The target was a DUF4505 domain-containing protein from Rhabditida, possibly a single domain of it: MRENDFILREYFYYISHEGMLFLDDSRAKNFTSAYKDIDFLNFFYKQLRYNTTDRYADSFPYLSRCGIERNYLRCDDRPIVFTDIQGDGTLLRIGQSTRTFPFEPTSLSMLSNGRLYHNSPFGDYALIMSKTADKLFPLFTFDKQGYPVKFRWKGEEYVLTNEIRKTVEPE

The starting design was a 63-residue minibinder: MLSYVPLWMLLIEFAKARGIELKDQTKEELKSYSIEILVENGDTEMTDDLINEFVDIVYEAVQ

Modelled complex:
Amino acid sequence: MRENDFILREYFYYISHEGMLFLDDSRAKNFTSAYKDIDFLNFFYKQLRYNTTDRYADSFPYLSRCGIERNYLRCDDRPIVFTDIQGDGTLLRIGQSTRTFPFEPTSLSMLSNGRLYHNSPFGDYALIMSKTADKLFPLFTFDKQGYPVKFRWKGEEYVLTNEIRKTVEPE
Amino acid sequence: MLSYVPLWMLLIEFAKARGIELKDQTKEELKSYSIEILVENGDTEMTDDLINEFVDIVYEAVQ
């Protein structure tokens, strides 16, 4: 009789530009108040999708579903924020979870806001957290406008595609 | 509603307060804890089937 169940358990979350997960109405949004339970975070990111329901989509574009519980999500920038480089430089850590995504150097792209982005397991693109991006900054070659065009990594040089920038900030 | 915090988060806090590890619990134990939390919070909307579904999800996630 699942089809006749009208019980909706709805919760509201926020992801900061530092990849930290909070309840949306949390008064303090800092490292201490961020949600850090690994099993929950791994599940949260596993179930993340676009909010295609007719509820709250204008304010909460994303949804992570825990069975009958709907975890609506909004974020400062992107729902996926890479917070660390792991696996001897081959993996990007997703938020404060233990989930990872392959590091694809050619997908690195900077937007006009000065933030660094990368291909994402979910959505169009993901944010590289600023502290992590700062570690990569010395490895770029920049054009005259200040945008990265090449990236040196582990003895290789990568020509950046800039597909994210072309898509998000077209001329 | 008395709880604006997801049941999963309440279960994590329940476990911390009692010094238990969720990964070491049976489904029956997780269900018992979940029911205790729901009763404490005055939550009457979770049917037995919905509690079982929640417990199954948590049990698999903590393995």

The site combined an aromatic surface (target Tyr11, Tyr13, Tyr35, Phe40 and Phe43) with the target's Cys66–Glu69 segment, in which Gly67 and Ile68 formed a loop between strand residues. Target Arg2, Arg9, Asp37 and Asp39 supplied charged groups. The starting binder laid helix 1 against the aromatic surface, while helix 3 and the loop before it met target Ile68. All structures were computed, and the changes in binding estimated from them have not been tested by experiment.

## Round 1

The binder substitution p.Met46Val ranked worse than the starting design. Met46, in the loop before helix 3, had rested against target Ile68. A shorter, branched side chain may have failed to reach that residue, but the variant could not be placed reliably on the target.

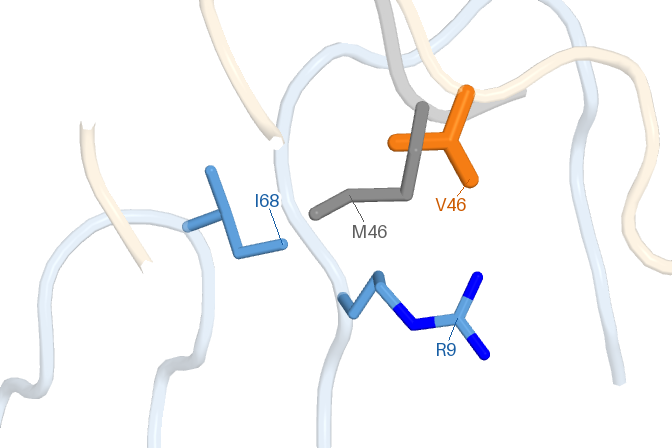
Binder p.Met46Val is shown near target Arg9 and Ile68, with the old side chain gray, the new one orange and target residues blue. These views use one predicted model apiece and draw its polar contacts as dashes; the text follows the consensus of the predictions, so the two can differ.

## Round 2

Predicted binding was also weaker with p.Met46Phe, for which no dependable pose emerged. Since both valine and phenylalanine are hydrophobic, the contact with target Ile68 may have depended on methionine's slender, flexible shape.

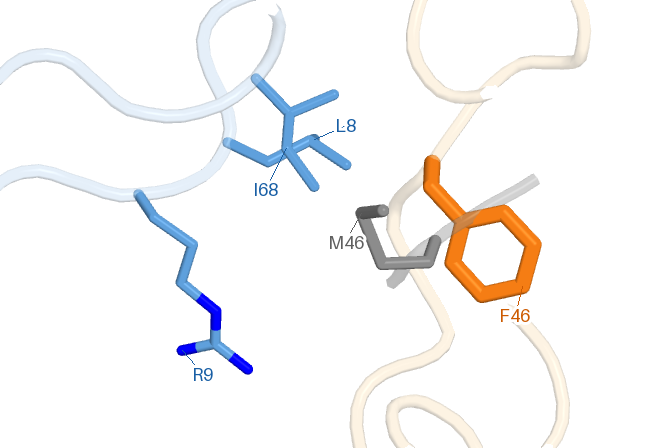
Binder p.Met46Phe is shown with target Leu8, Arg9 and Ile68.

## Round 3

The p.Glu53Ile variant ranked about level with the starting design and was not kept. In binder helix 3, Glu53 had formed a salt bridge with target Arg2, whereas isoleucine lay against target Ile68. The new nonpolar contact may have offset the loss of the charge pair.

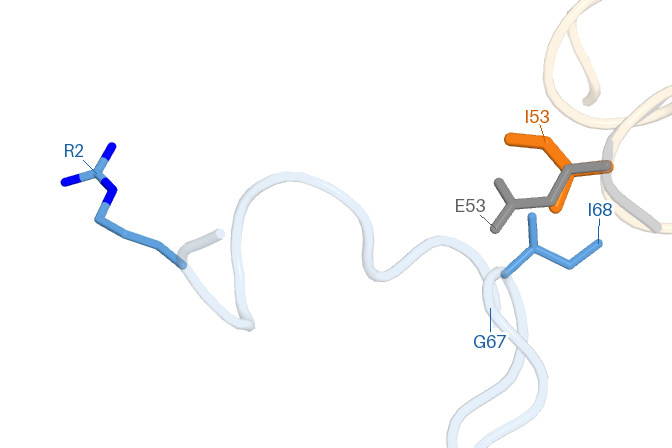
Binder p.Glu53Ile is shown with target Arg2, Gly67 and Ile68.

## Round 4

Together, p.Tyr4Ile + p.Val62His were expected to reduce affinity. Binder Tyr4 in helix 1 had only grazed target Tyr11, and Val62 in helix 3 had leaned on target Asp39. The variant's placement was uncertain, and neither substitution could be singled out.

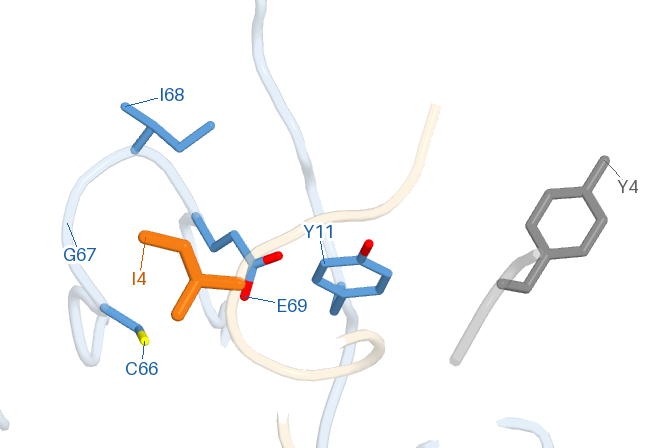
Binder p.Tyr4Ile is overlaid on the earlier pose, beside target Tyr11 and Cys66–Glu69.

## Round 5

The combination p.Ser3Glu + p.Trp8Tyr + p.Leu50Arg ranked worse. Binder Ser3 had made marginal contact with target Tyr11, but Trp8 had nestled against target Phe40, Phe43 and Cys66, and binder Leu50 against target Ile68. A smaller ring or a charge beside a nonpolar residue could each have been costly, although no reliable pose was available to check either idea.

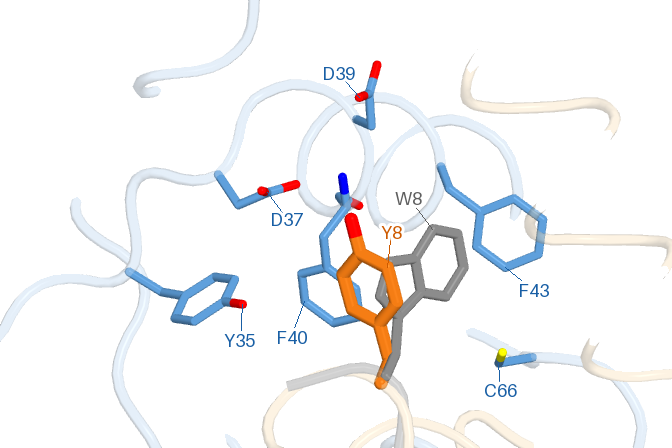
Binder p.Trp8Tyr is overlaid on the earlier pose, near target Phe40, Phe43 and Cys66.

## Round 6

With p.Leu7Lys + p.Met46Gln, predicted binding was much weaker. Leu7 in binder helix 1 had brushed target Tyr11 and Glu69, while binder Met46 had contacted target Ile68. Both replacements were more polar and may have removed useful hydrophobic surface, but the new contacts were unresolved.

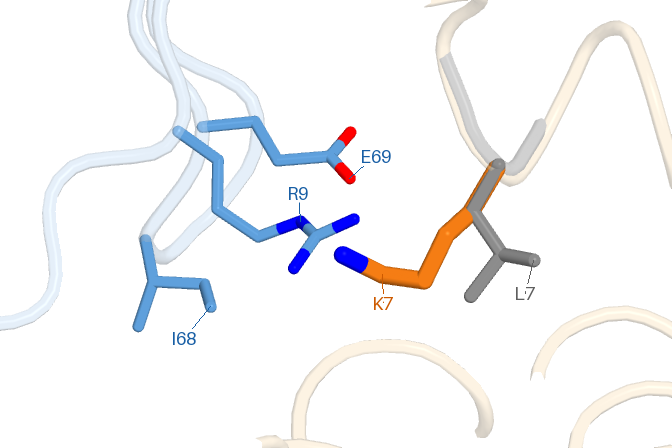
Binder p.Leu7Lys is overlaid on the earlier pose, with target Arg9, Ile68 and Glu69.

## Round 7

The pair p.Glu45Asp + p.Ala61Leu ranked far worse, leaving the starting design as the running best. The binder's loop residue Glu45 and helix 3 residue Ala61 had scarcely reached target Arg9 and Asp39, respectively. The variant had no well-defined pose, and such light contacts did not explain so large a loss.

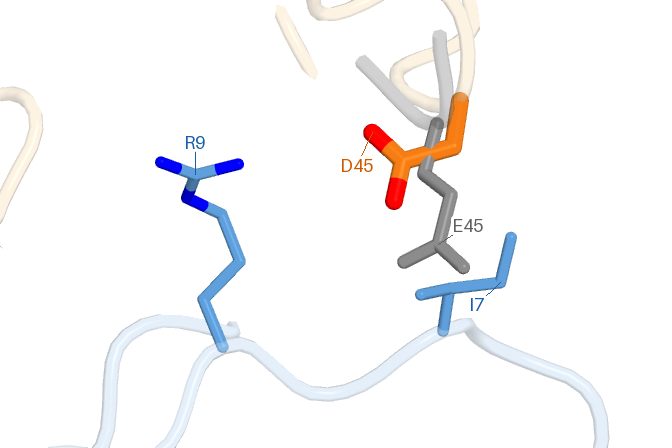
Binder p.Glu45Asp is shown with target Ile7 and Arg9.

## Round 8

The pair p.Ile12Val + p.Leu50Met ranked far better and became the running best. Valine in binder helix 1 preserved the contact with target Asp37. In helix 3, methionine kept leucine's contact with target Ile68 and also reached target Phe6. Elsewhere, binder Glu53 and Ala61 gained contacts with target Gly67 and Phe43, respectively. The longer, flexible methionine may have helped seat helix 3, though its effect was not separated from that of Val12.

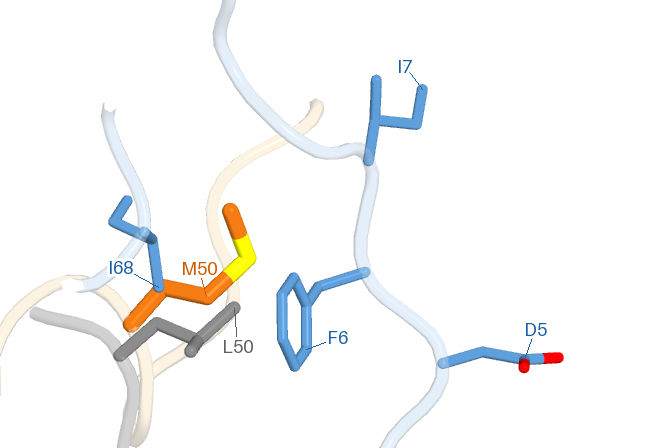
Binder p.Leu50Met is shown with target Asp5, Phe6, Ile7 and Ile68.

## Round 9

Adding p.Glu13Asp + p.Asn41Gln + p.Phe54Val was expected to enhance affinity, and all three were carried forward. Binder positions 13 (helix 1) and 41 (helix 2) had no persistent target contact before or after. In helix 3, Phe54 had only skimmed target Glu69, whereas valine settled against target Ile68 and Glu69. Contacts from binder Pro6 to target Leu23 and binder Ala61 to target Phe43 were lost. A compact side chain at position 54 plausibly fitted the target loop better, but the gain belonged to the set.

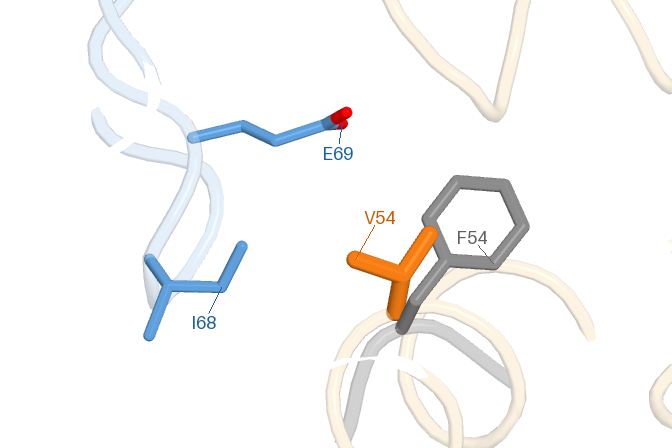
Binder p.Phe54Val is shown with target Ile68 and Glu69.

## Round 10

Predicted binding became far weaker with p.Thr47Ile + p.Val54Trp + p.Val62Thr. The binder's loop residue Thr47 had lacked a lasting contact, Val54 had met target Ile68 and Glu69, and binder Val62 had met target Asp39. Tryptophan may have crowded the target loop, in keeping with round 9, but the accompanying substitutions and an uncertain pose left this open.

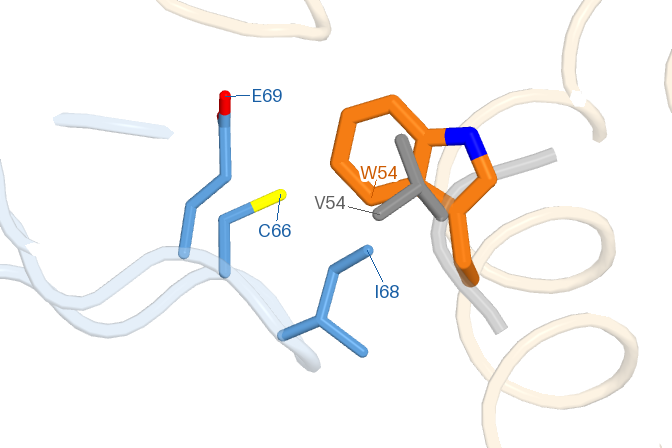
Binder p.Val54Trp is shown with target Cys66, Ile68 and Glu69.

## Round 11

The helix 3 substitutions p.Met50Tyr + p.Glu53Asp + p.Ile57Lys ranked far worse. In the running best, the methionine contacted target Phe6, Arg9 and Ile68, the glutamate target Gly67 and Ile68, and the isoleucine target Phe43 and Cys66. No trustworthy arrangement was found for the variant. A rigid ring at position 50 or a charge at position 57 may have disrupted this largely nonpolar packing.

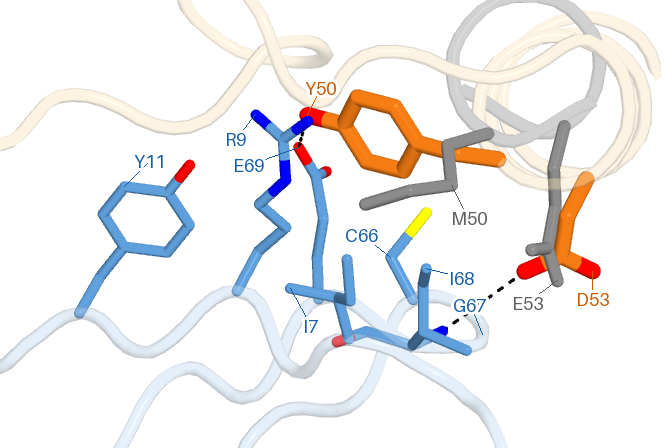
Binder p.Met50Tyr + p.Glu53Asp are shown near target Arg9 and Cys66–Glu69.

## Round 12

On its own, p.Pro6Asp was expected to enhance affinity greatly, and it joined the running best. Pro6 in binder helix 1 had sat against target Tyr11, yet aspartate made no stable target contact. Instead, the pose shifted. Binder Leu2 gained a backbone hydrogen bond to target Arg9, and binder Ser3 and Tyr4 came to rest on target Tyr11 and Cys66, respectively. In exchange, binder Leu7 lost a backbone hydrogen bond to target Glu69, and binder Trp8 and Met9 left target Cys66 and Tyr13, respectively.

The benefit therefore appeared indirect. Proline restricts the backbone and lacks an amide hydrogen, so replacing it may have let the binder's N-terminal segment lie more favorably along the target.

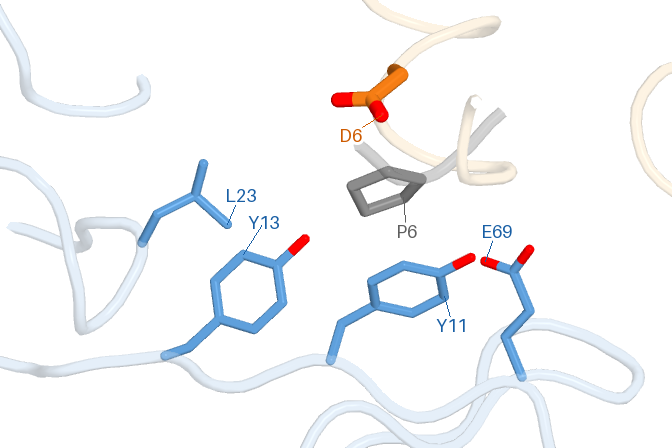
Binder p.Pro6Asp is shown with target Tyr11, Tyr13, Leu23 and Glu69.

## Round 13

Predicted binding was essentially unchanged by p.Tyr4Phe, and tyrosine was retained. Both rings lay against target Cys66, Ile68 and Glu69, and the backbone hydrogen bond to Glu69 persisted. The tyrosine hydroxyl thus seemed to contribute little.

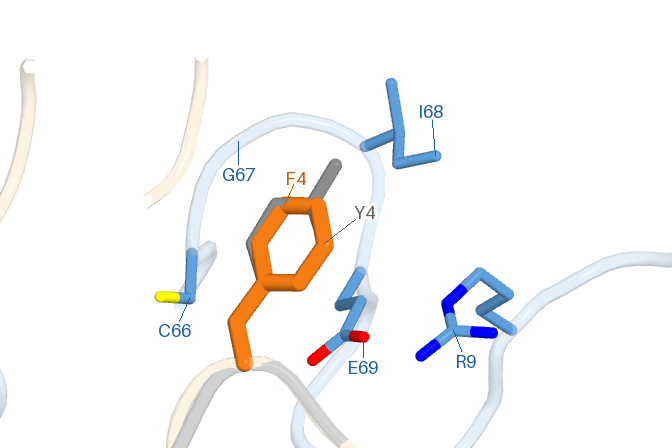
Binder p.Tyr4Phe is shown with target Arg9 and Cys66–Glu69.

## Round 14

The p.Glu53Asp variant ranked about the same as the running best and was not adopted. Binder Glu53 had contacted target Gly67 and hydrogen-bonded to the backbone of target Ile68, which the shorter aspartate hardly reached. As in round 3, a polar interaction at this position appeared dispensable.

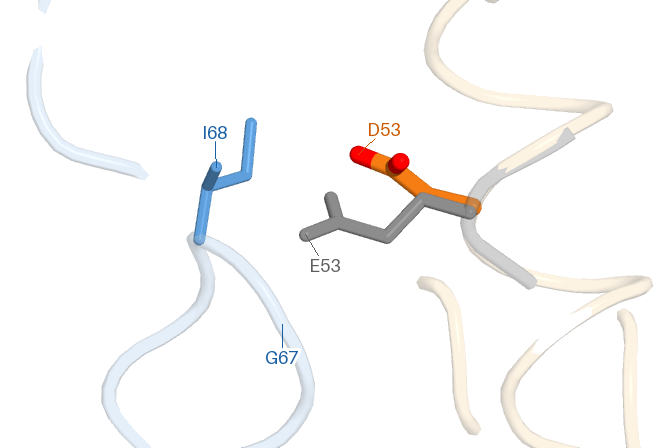
Binder p.Glu53Asp is shown with target Gly67 and Ile68.

## Round 15

A large reduction in affinity was expected from p.Tyr4Lys + p.Met9Trp. Binder Tyr4 had engaged target Cys66, Ile68 and Glu69, while Met9 in the same helix had fitted against target Tyr35, Asp37 and Phe40. Losing the ring at position 4, adding bulk at position 9, or both could have been responsible, but the variant's binding mode was unresolved.

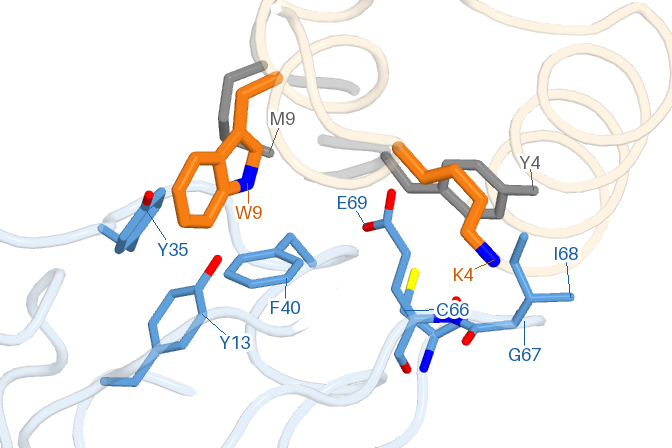
Binder p.Tyr4Lys + p.Met9Trp are overlaid on the earlier pose, near target Tyr35, Phe40 and Cys66–Glu69.

## Round 16

The set p.Leu2Ala + p.Tyr4Phe + p.Val5Glu ranked far worse. Binder Leu2 had made a backbone hydrogen bond to target Arg9, and Val5 in helix 1 had rested on target Tyr35 and Phe40. Phe4 had been neutral alone, and alanine can make the same backbone bonds as leucine, so a carboxylate among aromatic rings was the likeliest cause. It was not tested separately, however, and the variant could not be positioned with confidence.

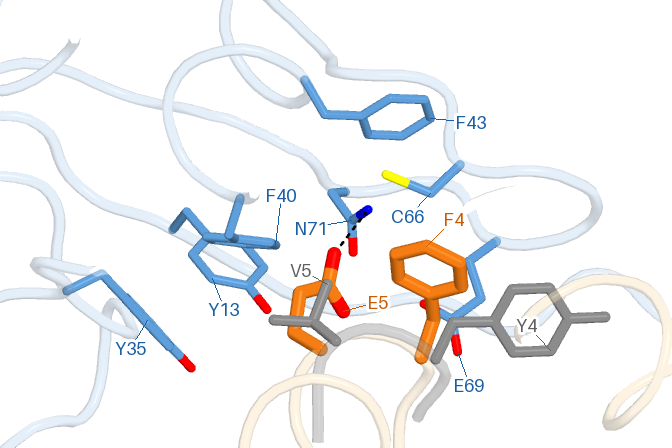
Binder p.Tyr4Phe + p.Val5Glu are shown near target Tyr13, Tyr35, Phe40, Cys66 and Glu69.

## Round 17

For p.Leu2His + p.Met9Trp, predicted binding was much weaker. Binder His2 preserved the backbone hydrogen bond to target Arg9. Tryptophan, however, only grazed target Tyr35, giving up methionine's packing against target Tyr35, Asp37 and Phe40. Binder Glu53 also lost its hydrogen bond to target Ile68. Together with round 15, this suggested that the bulky indole fitted position 9 poorly, although it was never introduced alone.

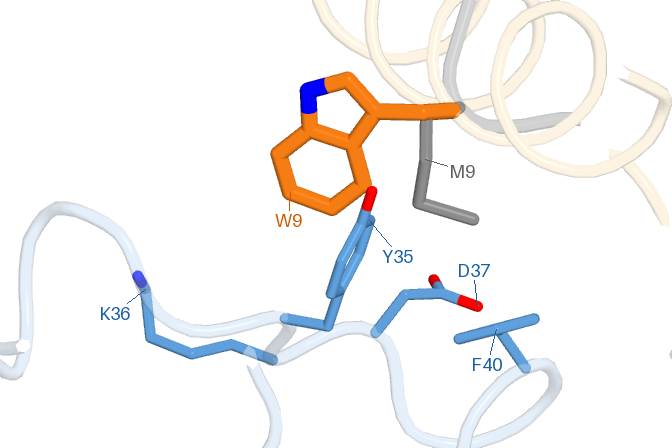
Binder p.Met9Trp is shown with target Tyr35, Lys36, Asp37 and Phe40.

## Round 18

The combination p.Leu2Trp + p.Val5Tyr + p.Glu53Ile ranked worse. Binder Trp2 kept the backbone hydrogen bond to target Arg9. Where valine had met target Tyr35 and Phe40, tyrosine reached target Tyr13, Phe40, Phe43, Phe44, Cys66 and Asn71 and hydrogen-bonded to target Ser64. Meanwhile, binder position 53 disengaged, and binder Tyr4 and Ile57 lost contact with target Ile68 and Cys66, respectively. The larger ring may have gained its contacts at the expense of neighboring packing, though the other substitutions could have contributed.

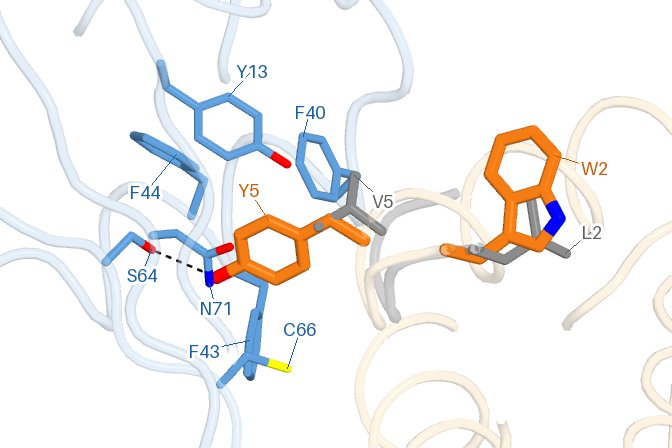
Binder p.Leu2Trp + p.Val5Tyr are shown with target Tyr13, Phe40, Phe43, Phe44, Ser64, Cys66 and Asn71.

## Round 19

No appreciable change in affinity was expected from p.Val5Thr + p.Met50Gln, and the running best stood. Threonine, similar in shape to valine, stayed against target Tyr35 and Phe40 and added a hydrogen bond to target Tyr13. Glutamine kept methionine's contact with target Ile68 but not with target Arg9. Uncharged replacements of similar size seemed tolerable, although opposing effects could have canceled.

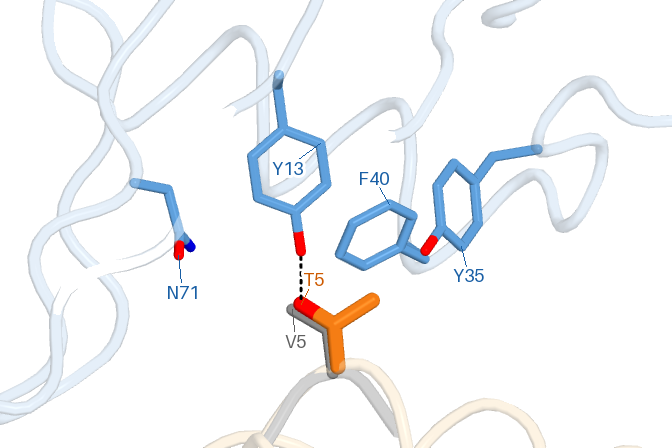
Binder p.Val5Thr is shown with target Tyr13, Tyr35, Phe40 and Asn71.

## Final design and site preferences

The best design overall was the one obtained in round 12: MLSYVDLWMLLVDFAKARGIELKDQTKEELKSYSIEILVEQGDTEMTDDMINEVVDIVYEAVQ

It carried p.Pro6Asp + p.Ile12Val + p.Glu13Asp + p.Asn41Gln + p.Leu50Met + p.Phe54Val, ranked far better than the start, and had a confidently predicted interface.

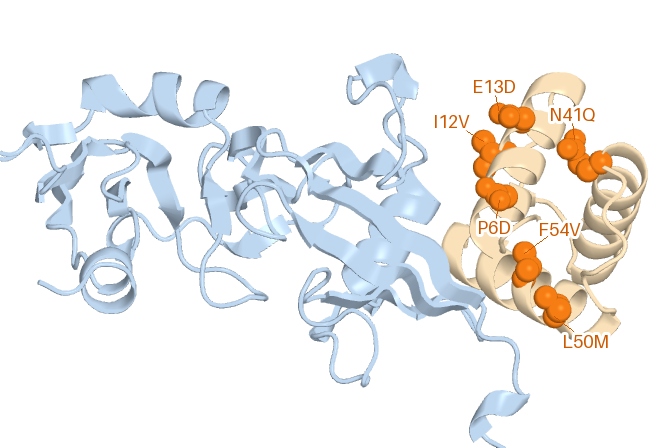
The final complex is shown with the target pale blue, the binder pale orange and the side chains that differ from the start as orange spheres.

The predictions favored a binder that covered the target's aromatic surface with helix 1 and met its Cys66–Glu69 segment with both helices 1 and 3. At the binder's N-terminus, this meant a backbone hydrogen bond from position 2 to target Arg9, Ser3 against target Tyr11, tyrosine or phenylalanine at position 4, and aspartate rather than proline at position 6. Target Tyr35, Phe40 and Phe43 were best served by a small branched residue at binder position 5, tryptophan at 8 and flexible methionine at 9.

In helix 3, the favored arrangement placed a flexible, uncharged side chain at position 50 against target Ile68, compact valine at 54, isoleucine at 57 against target Phe43 and Cys66, and valine at 62 beside target Asp39. Position 53 was permissive, whereas no variant replacing binder Met46 matched the starting design. The predictions disfavored variants with charges at binder positions 4, 5, 50 or 57, or with large rings at 5, 9, 50 or 54, although these preferences were inferred from combined substitutions.